# Minibinder substitutions against a CFEM domain-containing protein

An aspartate lay at the centre of the binding site on the target, a CFEM domain-containing protein from Dothideomycetes fungi. It shared a helix with other acidic residues, two arginines and a tyrosine, while methionine and isoleucine offered a less polar surface nearby.

Target sequence: MKSFAILAVVGVALAQDAGSLPQCGQTCVNNMIAIAQSSFGCSSGDVACYCSNQDFGYGVRDCAREACGSDAVAAQVISYGATYCAGE

Starting minibinder, 94 residues: GGELVDAVLDKNGNVAELRFRLRGREFIAKVARMVPKEDEVLLYFLIRRVTRKRASPLAITVPPENLRKPEKVVERMARYIESDPKAKRRFLLQ

Structure prediction before any mutation:
Amino acid sequence: MKSFAILAVVGVALAQDAGSLPQCGQTCVNNMIAIAQSSFGCSSGDVACYCSNQDFGYGVRDCAREACGSDAVAAQVISYGATYCAGE
Amino acid sequence: GGELVDAVLDKNGNVAELRFRLRGREFIAKVARMVPKEDEVLLYFLIRRVTRKRASPLAITVPPENLRKPEKVVERMARYIESDPKAKRRFLLQ
């Protein structure tokens, strides 16, 4: 009888779905990912790196307050940014 | 208010870097991203105190005509930093 070893590469648990945010919020998150890659030295997809300090959350918050047009939308985006890094 | 000390402009005449004073501190702000919107431009800066190595991000919106007016951009950054509790803690109270 031959034994099969199944090597399953289980992806990291999915982060909260940014696609459910209003478009300005998606923009805010994506802008900070870009800054984390270009200025914090993070590899693409490395959420632990993005969240290694509070700057990611600060940048999402500033953008939400400045670009999302309403307090309700900004609050939604800020909450997402705060919880994006909560497990990290 | 903020006081502009110096500015570096890019080849299009838009702000690329600002040196400014605010509440007894001096900062260097480098433009990290510029995202055009319909009637405004979203600017991201990486800002550090001149006495420190670590920069932190700040995002503000400005009218497109102000991209060529460093003093107006500094006024806008200063207003945001002084009025937003998290930005004030980050840049003025640490």

All structures and binding outcomes here were predicted by computation, and none came from an assay. Each trial altered the template, meaning the best binder design up to that point.

## Trial 1: Y80N and R90L

The Y80N/R90L variant was predicted to be a worse binder than the template. The binder's Tyr80 had hydrogen-bonded to target Asp62 and rested against Glu66, while its Arg90 formed a salt bridge with Asp62 and lay against Tyr58. The variant could not be placed reliably. Both substitutions probably deprived Asp62 of partners, but their effects could not be separated.

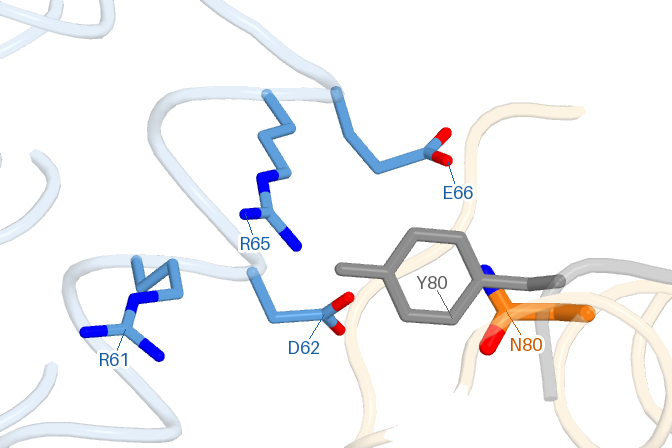
Y80N near target Asp62 and Glu66, with the old side chain gray, the new one orange and target residues blue. Each close-up shows one of several predicted models, with close polar atoms joined by dashes; the description keeps to bonds found in a majority of the models.

## Trial 2: Y44W

The Y44W variant, set against the template, was a stronger binder in the prediction. Binder Tyr44, on strand 4, had contacted target Asn31, Met32, Ile35 and Cys63. Tryptophan kept these and added Cys28, suggesting that its larger ring covered this mostly nonpolar patch better. Binder Leu42 also gained contact with Cys63, although binder Ala59 lost a backbone hydrogen bond to Asp62. Y44W was carried forward.

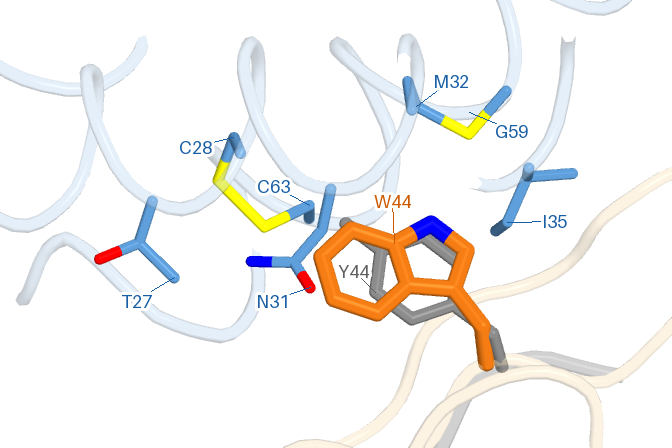
Y44W among target Cys28, Asn31, Met32, Ile35 and Cys63.

## Trial 3: L42K

With L42K in the binder, affinity was expected to fall sharply. Leu42, on strand 4, had leaned on target Cys63, and the variant had no dependable binding arrangement. Burying a charge against that nonpolar side chain was probably costly.

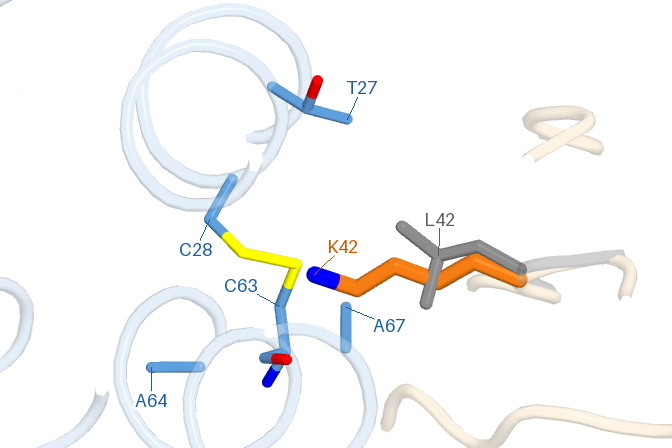
L42K laid onto the earlier design's pose, near target Cys63 and Ala67.

## Trial 4: L42F and A59H

For L42F with A59H, the computed verdict was strongly unfavorable. Binder Leu42 and Ala59 had both met target Cys63, with Ala59 also touching Asp62. The variant's placement was uncertain. Either larger side chain might have crowded this closely fitted region.

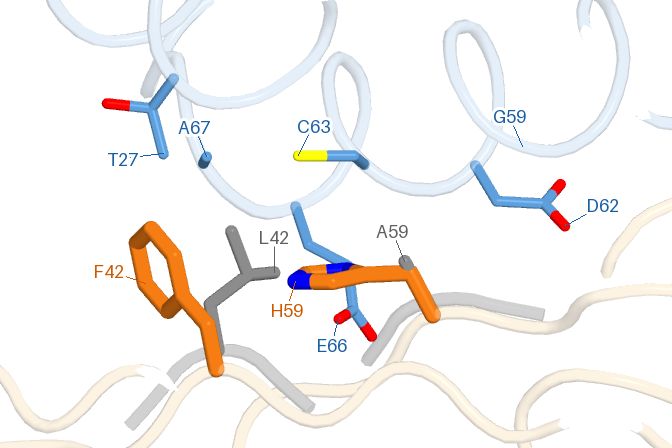
L42F and A59H around target Asp62 and Cys63.

## Trial 5: R90Y

According to the structural model, R90Y greatly decreased binding. From helix 3, binder Arg90 had both lain against target Tyr58 and paired with Asp62. No trustworthy complex emerged, but tyrosine cannot form a salt bridge, so the missing charge was a likely cause.

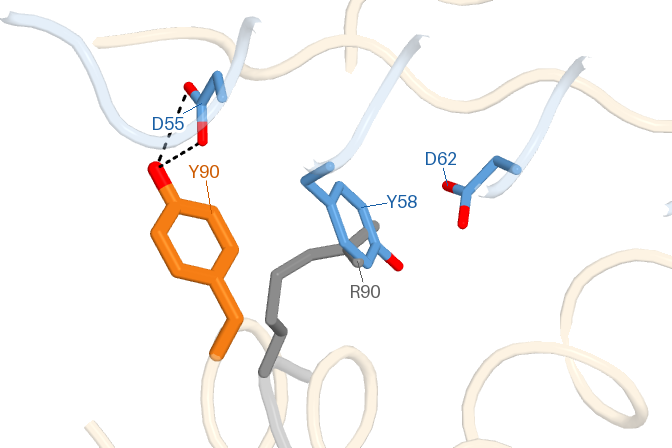
R90Y beside target Asp55, Tyr58 and Asp62.

## Trial 6: L58Y

The L58Y variant was modelled as a far worse binder than the template. Binder Leu58, on strand 5, had only grazed target Asp62, and the variant's contacts could not be established. So faint an original contact did not explain the loss.

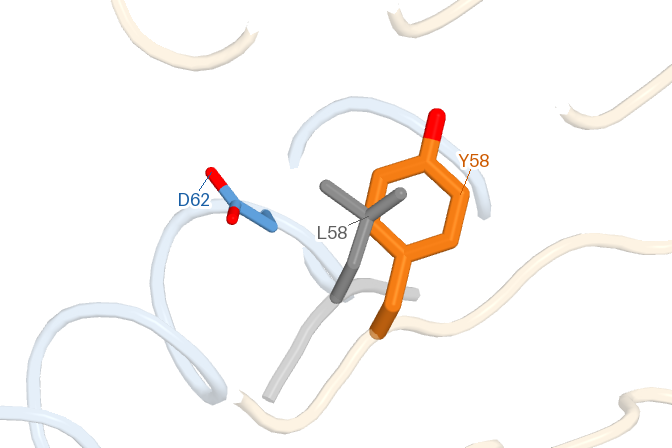
L58Y next to target Asp62.

## Trial 7: L46A and R76Y

Set against the template, the L46A/R76Y variant was a much weaker predicted binder. Binder Leu46 had brushed target Ile35 and Ser39, and binder Arg76, on helix 2, had formed a salt bridge with Glu66. The new arrangement was unresolved. Losing the charge pair, the leucine's bulk or both could have been responsible.

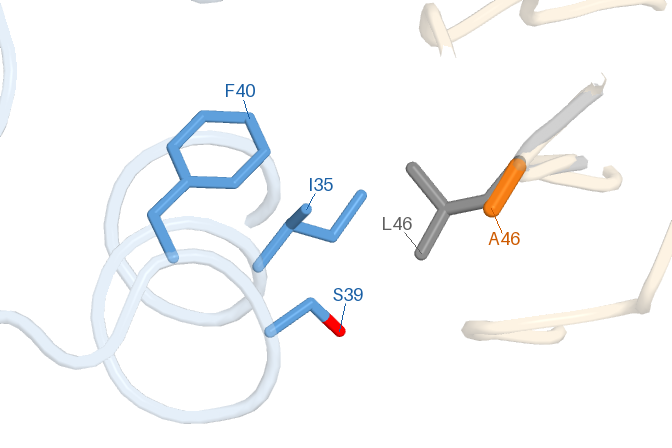
L46A laid onto the earlier design's pose, near target Ile35, Ser39 and Phe40.

## Trial 8: T61Y

If the binder carried T61Y, its predicted affinity fell steeply. Thr61, on strand 5, had held target Glu66 through hydrogen bonds, including one involving the backbone. The variant could not be positioned with confidence. A long aromatic side chain probably could not reproduce threonine's short-range geometry, despite also bearing a hydroxyl.

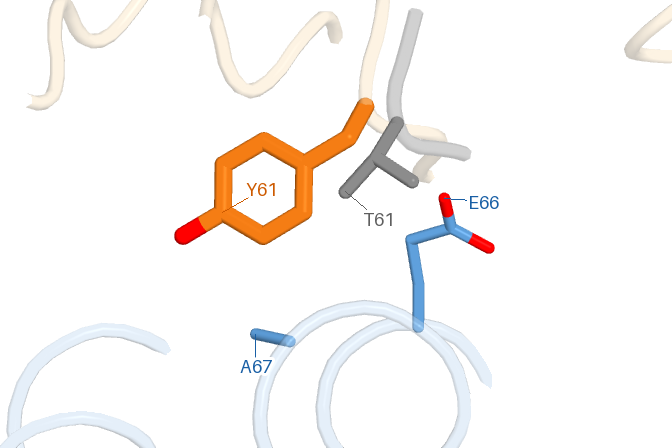
T61Y beside target Glu66 and Ala67.

## Trial 9: V35I

For V35I, the predicted binding verdict was unfavorable. Binder Val35, on strand 3, had skimmed target Thr27 and Asn31. Isoleucine pressed closer to Asn31, but binder Arg33 lost contact with target Ala34, and binder Leu42 with Cys63. The added methyl group seemed to improve one contact at its neighbours' expense.

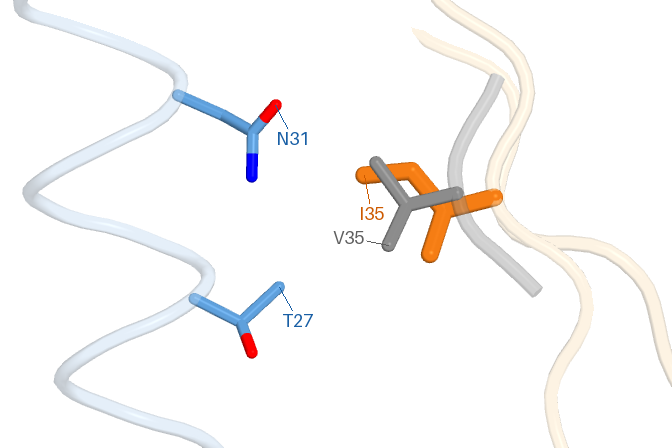
V35I near target Thr27 and Asn31.

## Trial 10: R54E

In the structural model, R54E decreased binding greatly. Arg54, in a binder loop, had formed a salt bridge with target Asp55, whereas glutamate found no lasting partner. Binder Pro57 also lost contact with target Gly59. The charge reversal plausibly turned attraction into repulsion.

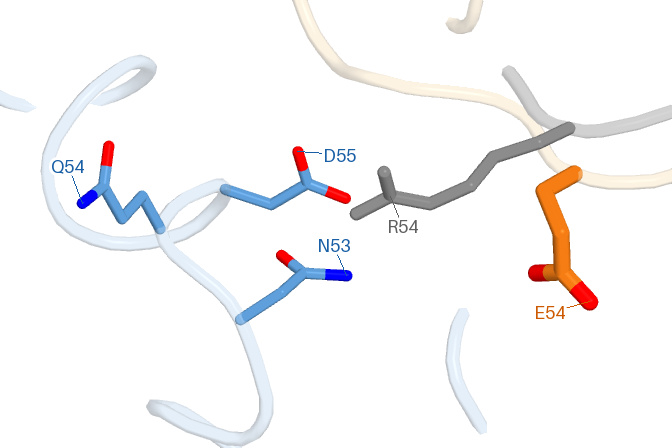
R54E near target Asn53, Gln54 and Asp55.

## Trial 11: K86V

The K86V variant was computed to be a better binder than the template. On helix 3, binder Lys86 had rested against target Arg61. Valine kept that contact and also reached Tyr58, so it probably helped by adding nonpolar contact and removing a positive charge beside an arginine. K86V joined Y44W in the template.

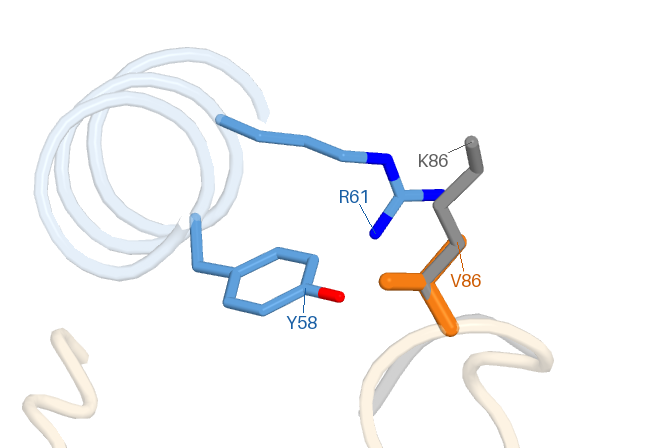
K86V beside target Tyr58 and Arg61.

## Trial 12: R90W

The R90W variant, set against the template, was a far weaker binder in the model. It gave up the arginine that had engaged target Tyr58 and Asp62, and its placement was unreliable. As with tyrosine, an aromatic surface apparently could not replace the salt bridge.

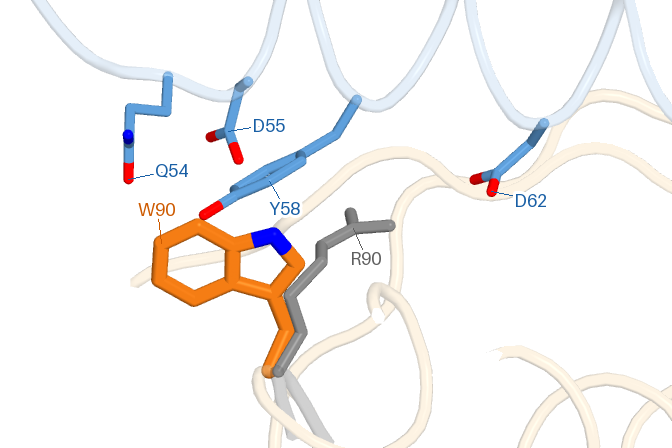
R90W laid onto the earlier design's pose, near target Asp55, Tyr58 and Asp62.

## Trial 13: D84N and V86S

With D84N and V86S, the binder's affinity was expected to drop greatly. Its loop residue Asp84 had formed salt bridges with target Arg61 and Arg65, despite lying near the like-charged Asp62. Asparagine only brushed Arg65, and serine at binder position 86 scarcely reached Tyr58 and Arg61, against which valine had fitted. Either loss could have mattered.

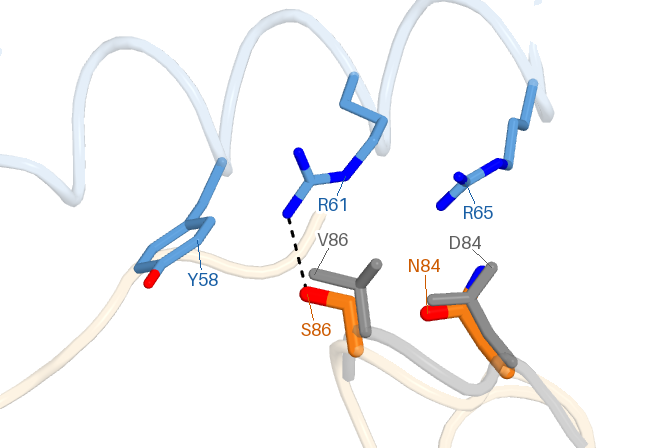
D84N and V86S near target Tyr58, Arg61 and Arg65.

## Trial 14: D84Y

Looking at D84Y, the modelled verdict was strongly unfavorable. Tyrosine lay against target Arg65 but lacked the aspartate's salt bridges to Arg61 and Arg65, and binder Ala32 lost contact with target Ile35. The arginine pair appeared to need a negative partner.

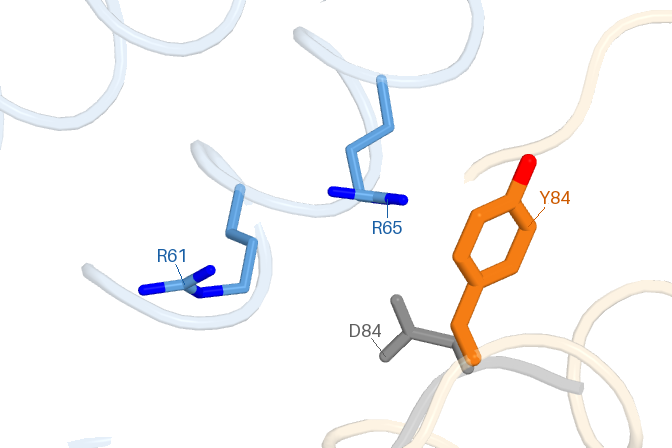
D84Y beside target Arg61 and Arg65.

## Trial 15: V86E

According to the model, V86E sharply decreased binding. Glutamate retained the valine's contact with target Arg61 but lost Tyr58, and formed no salt bridge. Together with lysine and serine, it suggested that this position preferred a nonpolar side chain, even beside an arginine.

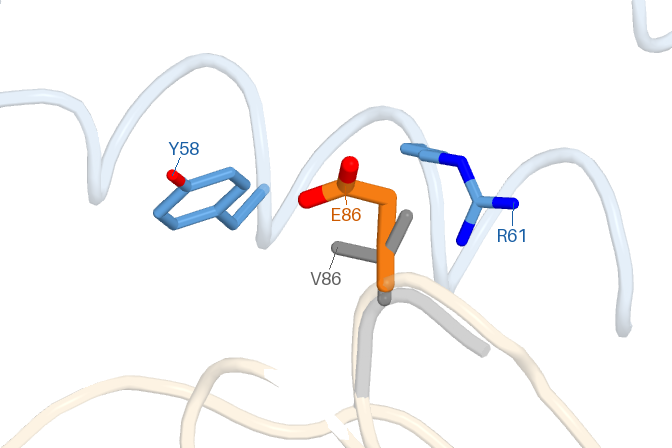
V86E beside target Tyr58 and Arg61.

## Trial 16: R33Y and K37L

The R33Y/K37L variant was predicted to be a better binder than the template. On strand 3, binder Tyr33 kept the arginine's contacts with target Ala34 and Ile35 but gave up Asn31, including a hydrogen bond. In a binder loop, Lys37 had grazed target Cys24 and Thr27, whereas Leu37 grazed Ala67.

Elsewhere, binder Trp44 gained a hydrogen bond to target Asn31, Leu58 settled against target Asp62, and Arg90 added a salt bridge to target Asp55. Binder Ala32, Trp44 and Ala59 lost contact with target Ile35, Cys28 and Asp62, respectively. The benefit may have come from this wider adjustment, and neither substitution could be credited alone. Both were carried forward.

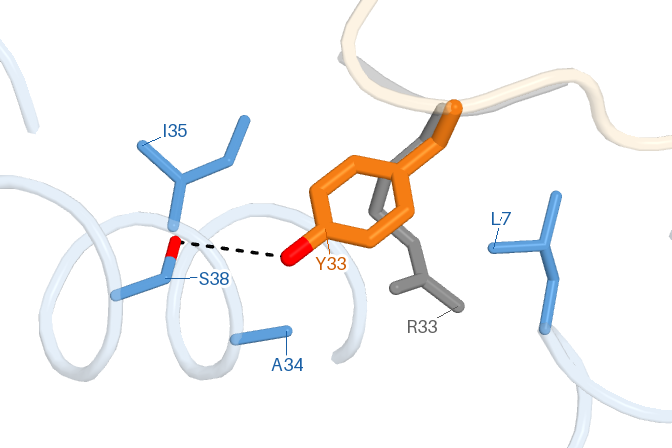
R33Y near target Ala34 and Ile35, with the old binder laid onto the new pose.

## Trial 17: V35Q

Compared with the template, the V35Q variant was a weaker predicted binder. Where valine had lightly touched target Thr27 and Asn31, glutamine hydrogen-bonded to Asn31. Binder Trp44 lost its own bond to Asn31 and traded target Gly59 for Cys28. Binder Leu42 left target Cys63 and, along with Leu37, settled against target Ala67. As with isoleucine, a larger residue here seemed to disturb neighbouring contacts.

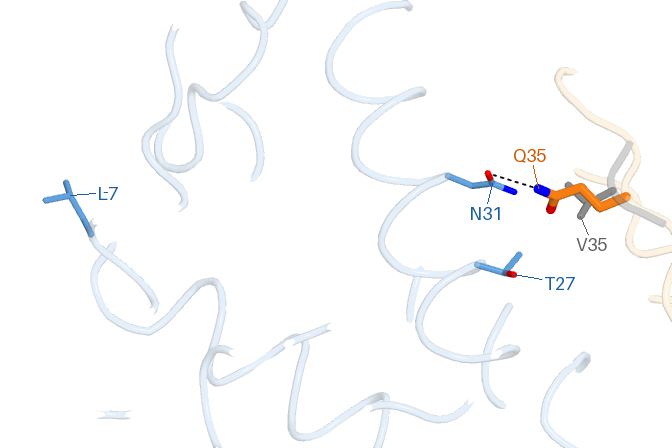
V35Q near target Leu7, Thr27 and Asn31.

## Trial 18: L42F

When the binder carried L42F, its computed affinity fell greatly. Phenylalanine met target Cys63 as leucine had, and binder Ala59 regained target Asp62. However, the binder lost the Trp44 hydrogen bond to Asn31, the Leu58 contact with Asp62 and the Arg90 salt bridge to Asp55. The ring probably shifted the surrounding interface.

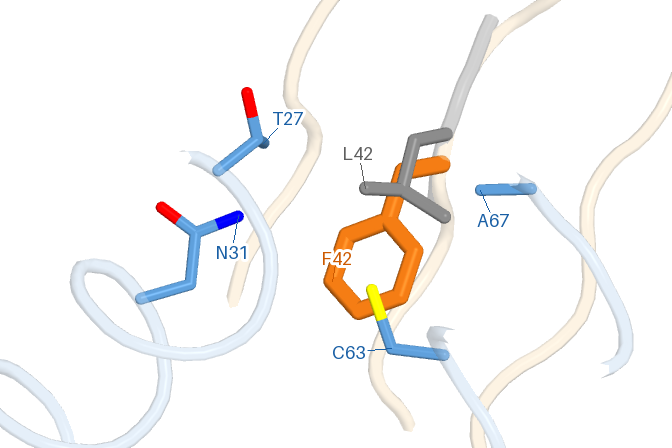
L42F near target Asn31, Cys63 and Ala67.

## The final design

The best design came from trial 16 and carried R33Y, K37L, Y44W and K86V. It was predicted to bind far better than the start, with a confidently modelled interface.

Final sequence: GGELVDAVLDKNGNVAELRFRLRGREFIAKVAYMVPLEDEVLLWFLIRRVTRKRASPLAITVPPENLRKPEKVVERMARYIESDPVAKRRFLLQ

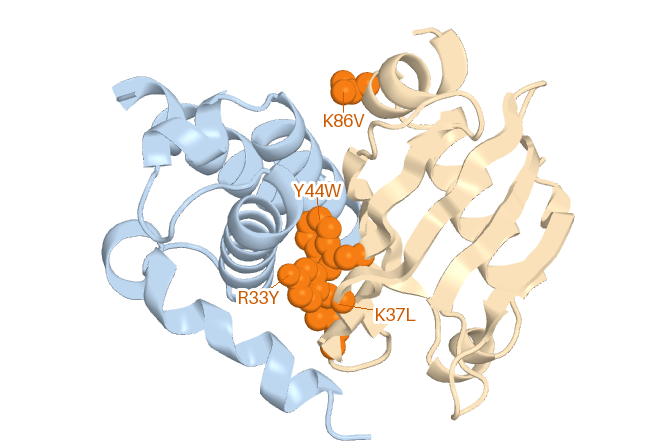
The final complex, with the target pale blue, the binder pale orange and side chains that differ from the start as orange spheres.

## What this target wanted from a binder

Against target Met32, Ile35 and Cys63, the predictions favored nonpolar side chains of matched size: tryptophan at binder position 44 and leucine at 42, with a small valine nearby at 35. Tyr33 and Leu37 were favored as a pair.

Along the target's charged helix, they favored complementary partners. Binder Arg90 paired with target Asp55 and Asp62, binder Asp84 with Arg61 and Arg65, and binder Thr61 hydrogen-bonded to Glu66. Binder Arg54, which finally bonded to target Asn53, was preferred over glutamate, and a compact, nonpolar Val86 suited target Tyr58 and Arg61. Binder Tyr80, Arg76 and Ala59 met target Asp62, Glu66 and Cys63, respectively, though none was varied alone.

The predictions argued against removing or reversing the charges at binder positions 54, 84 and 90, placing a charge at 42 or 86, enlarging position 35, and introducing aromatic bulk at 42, 58 or 61.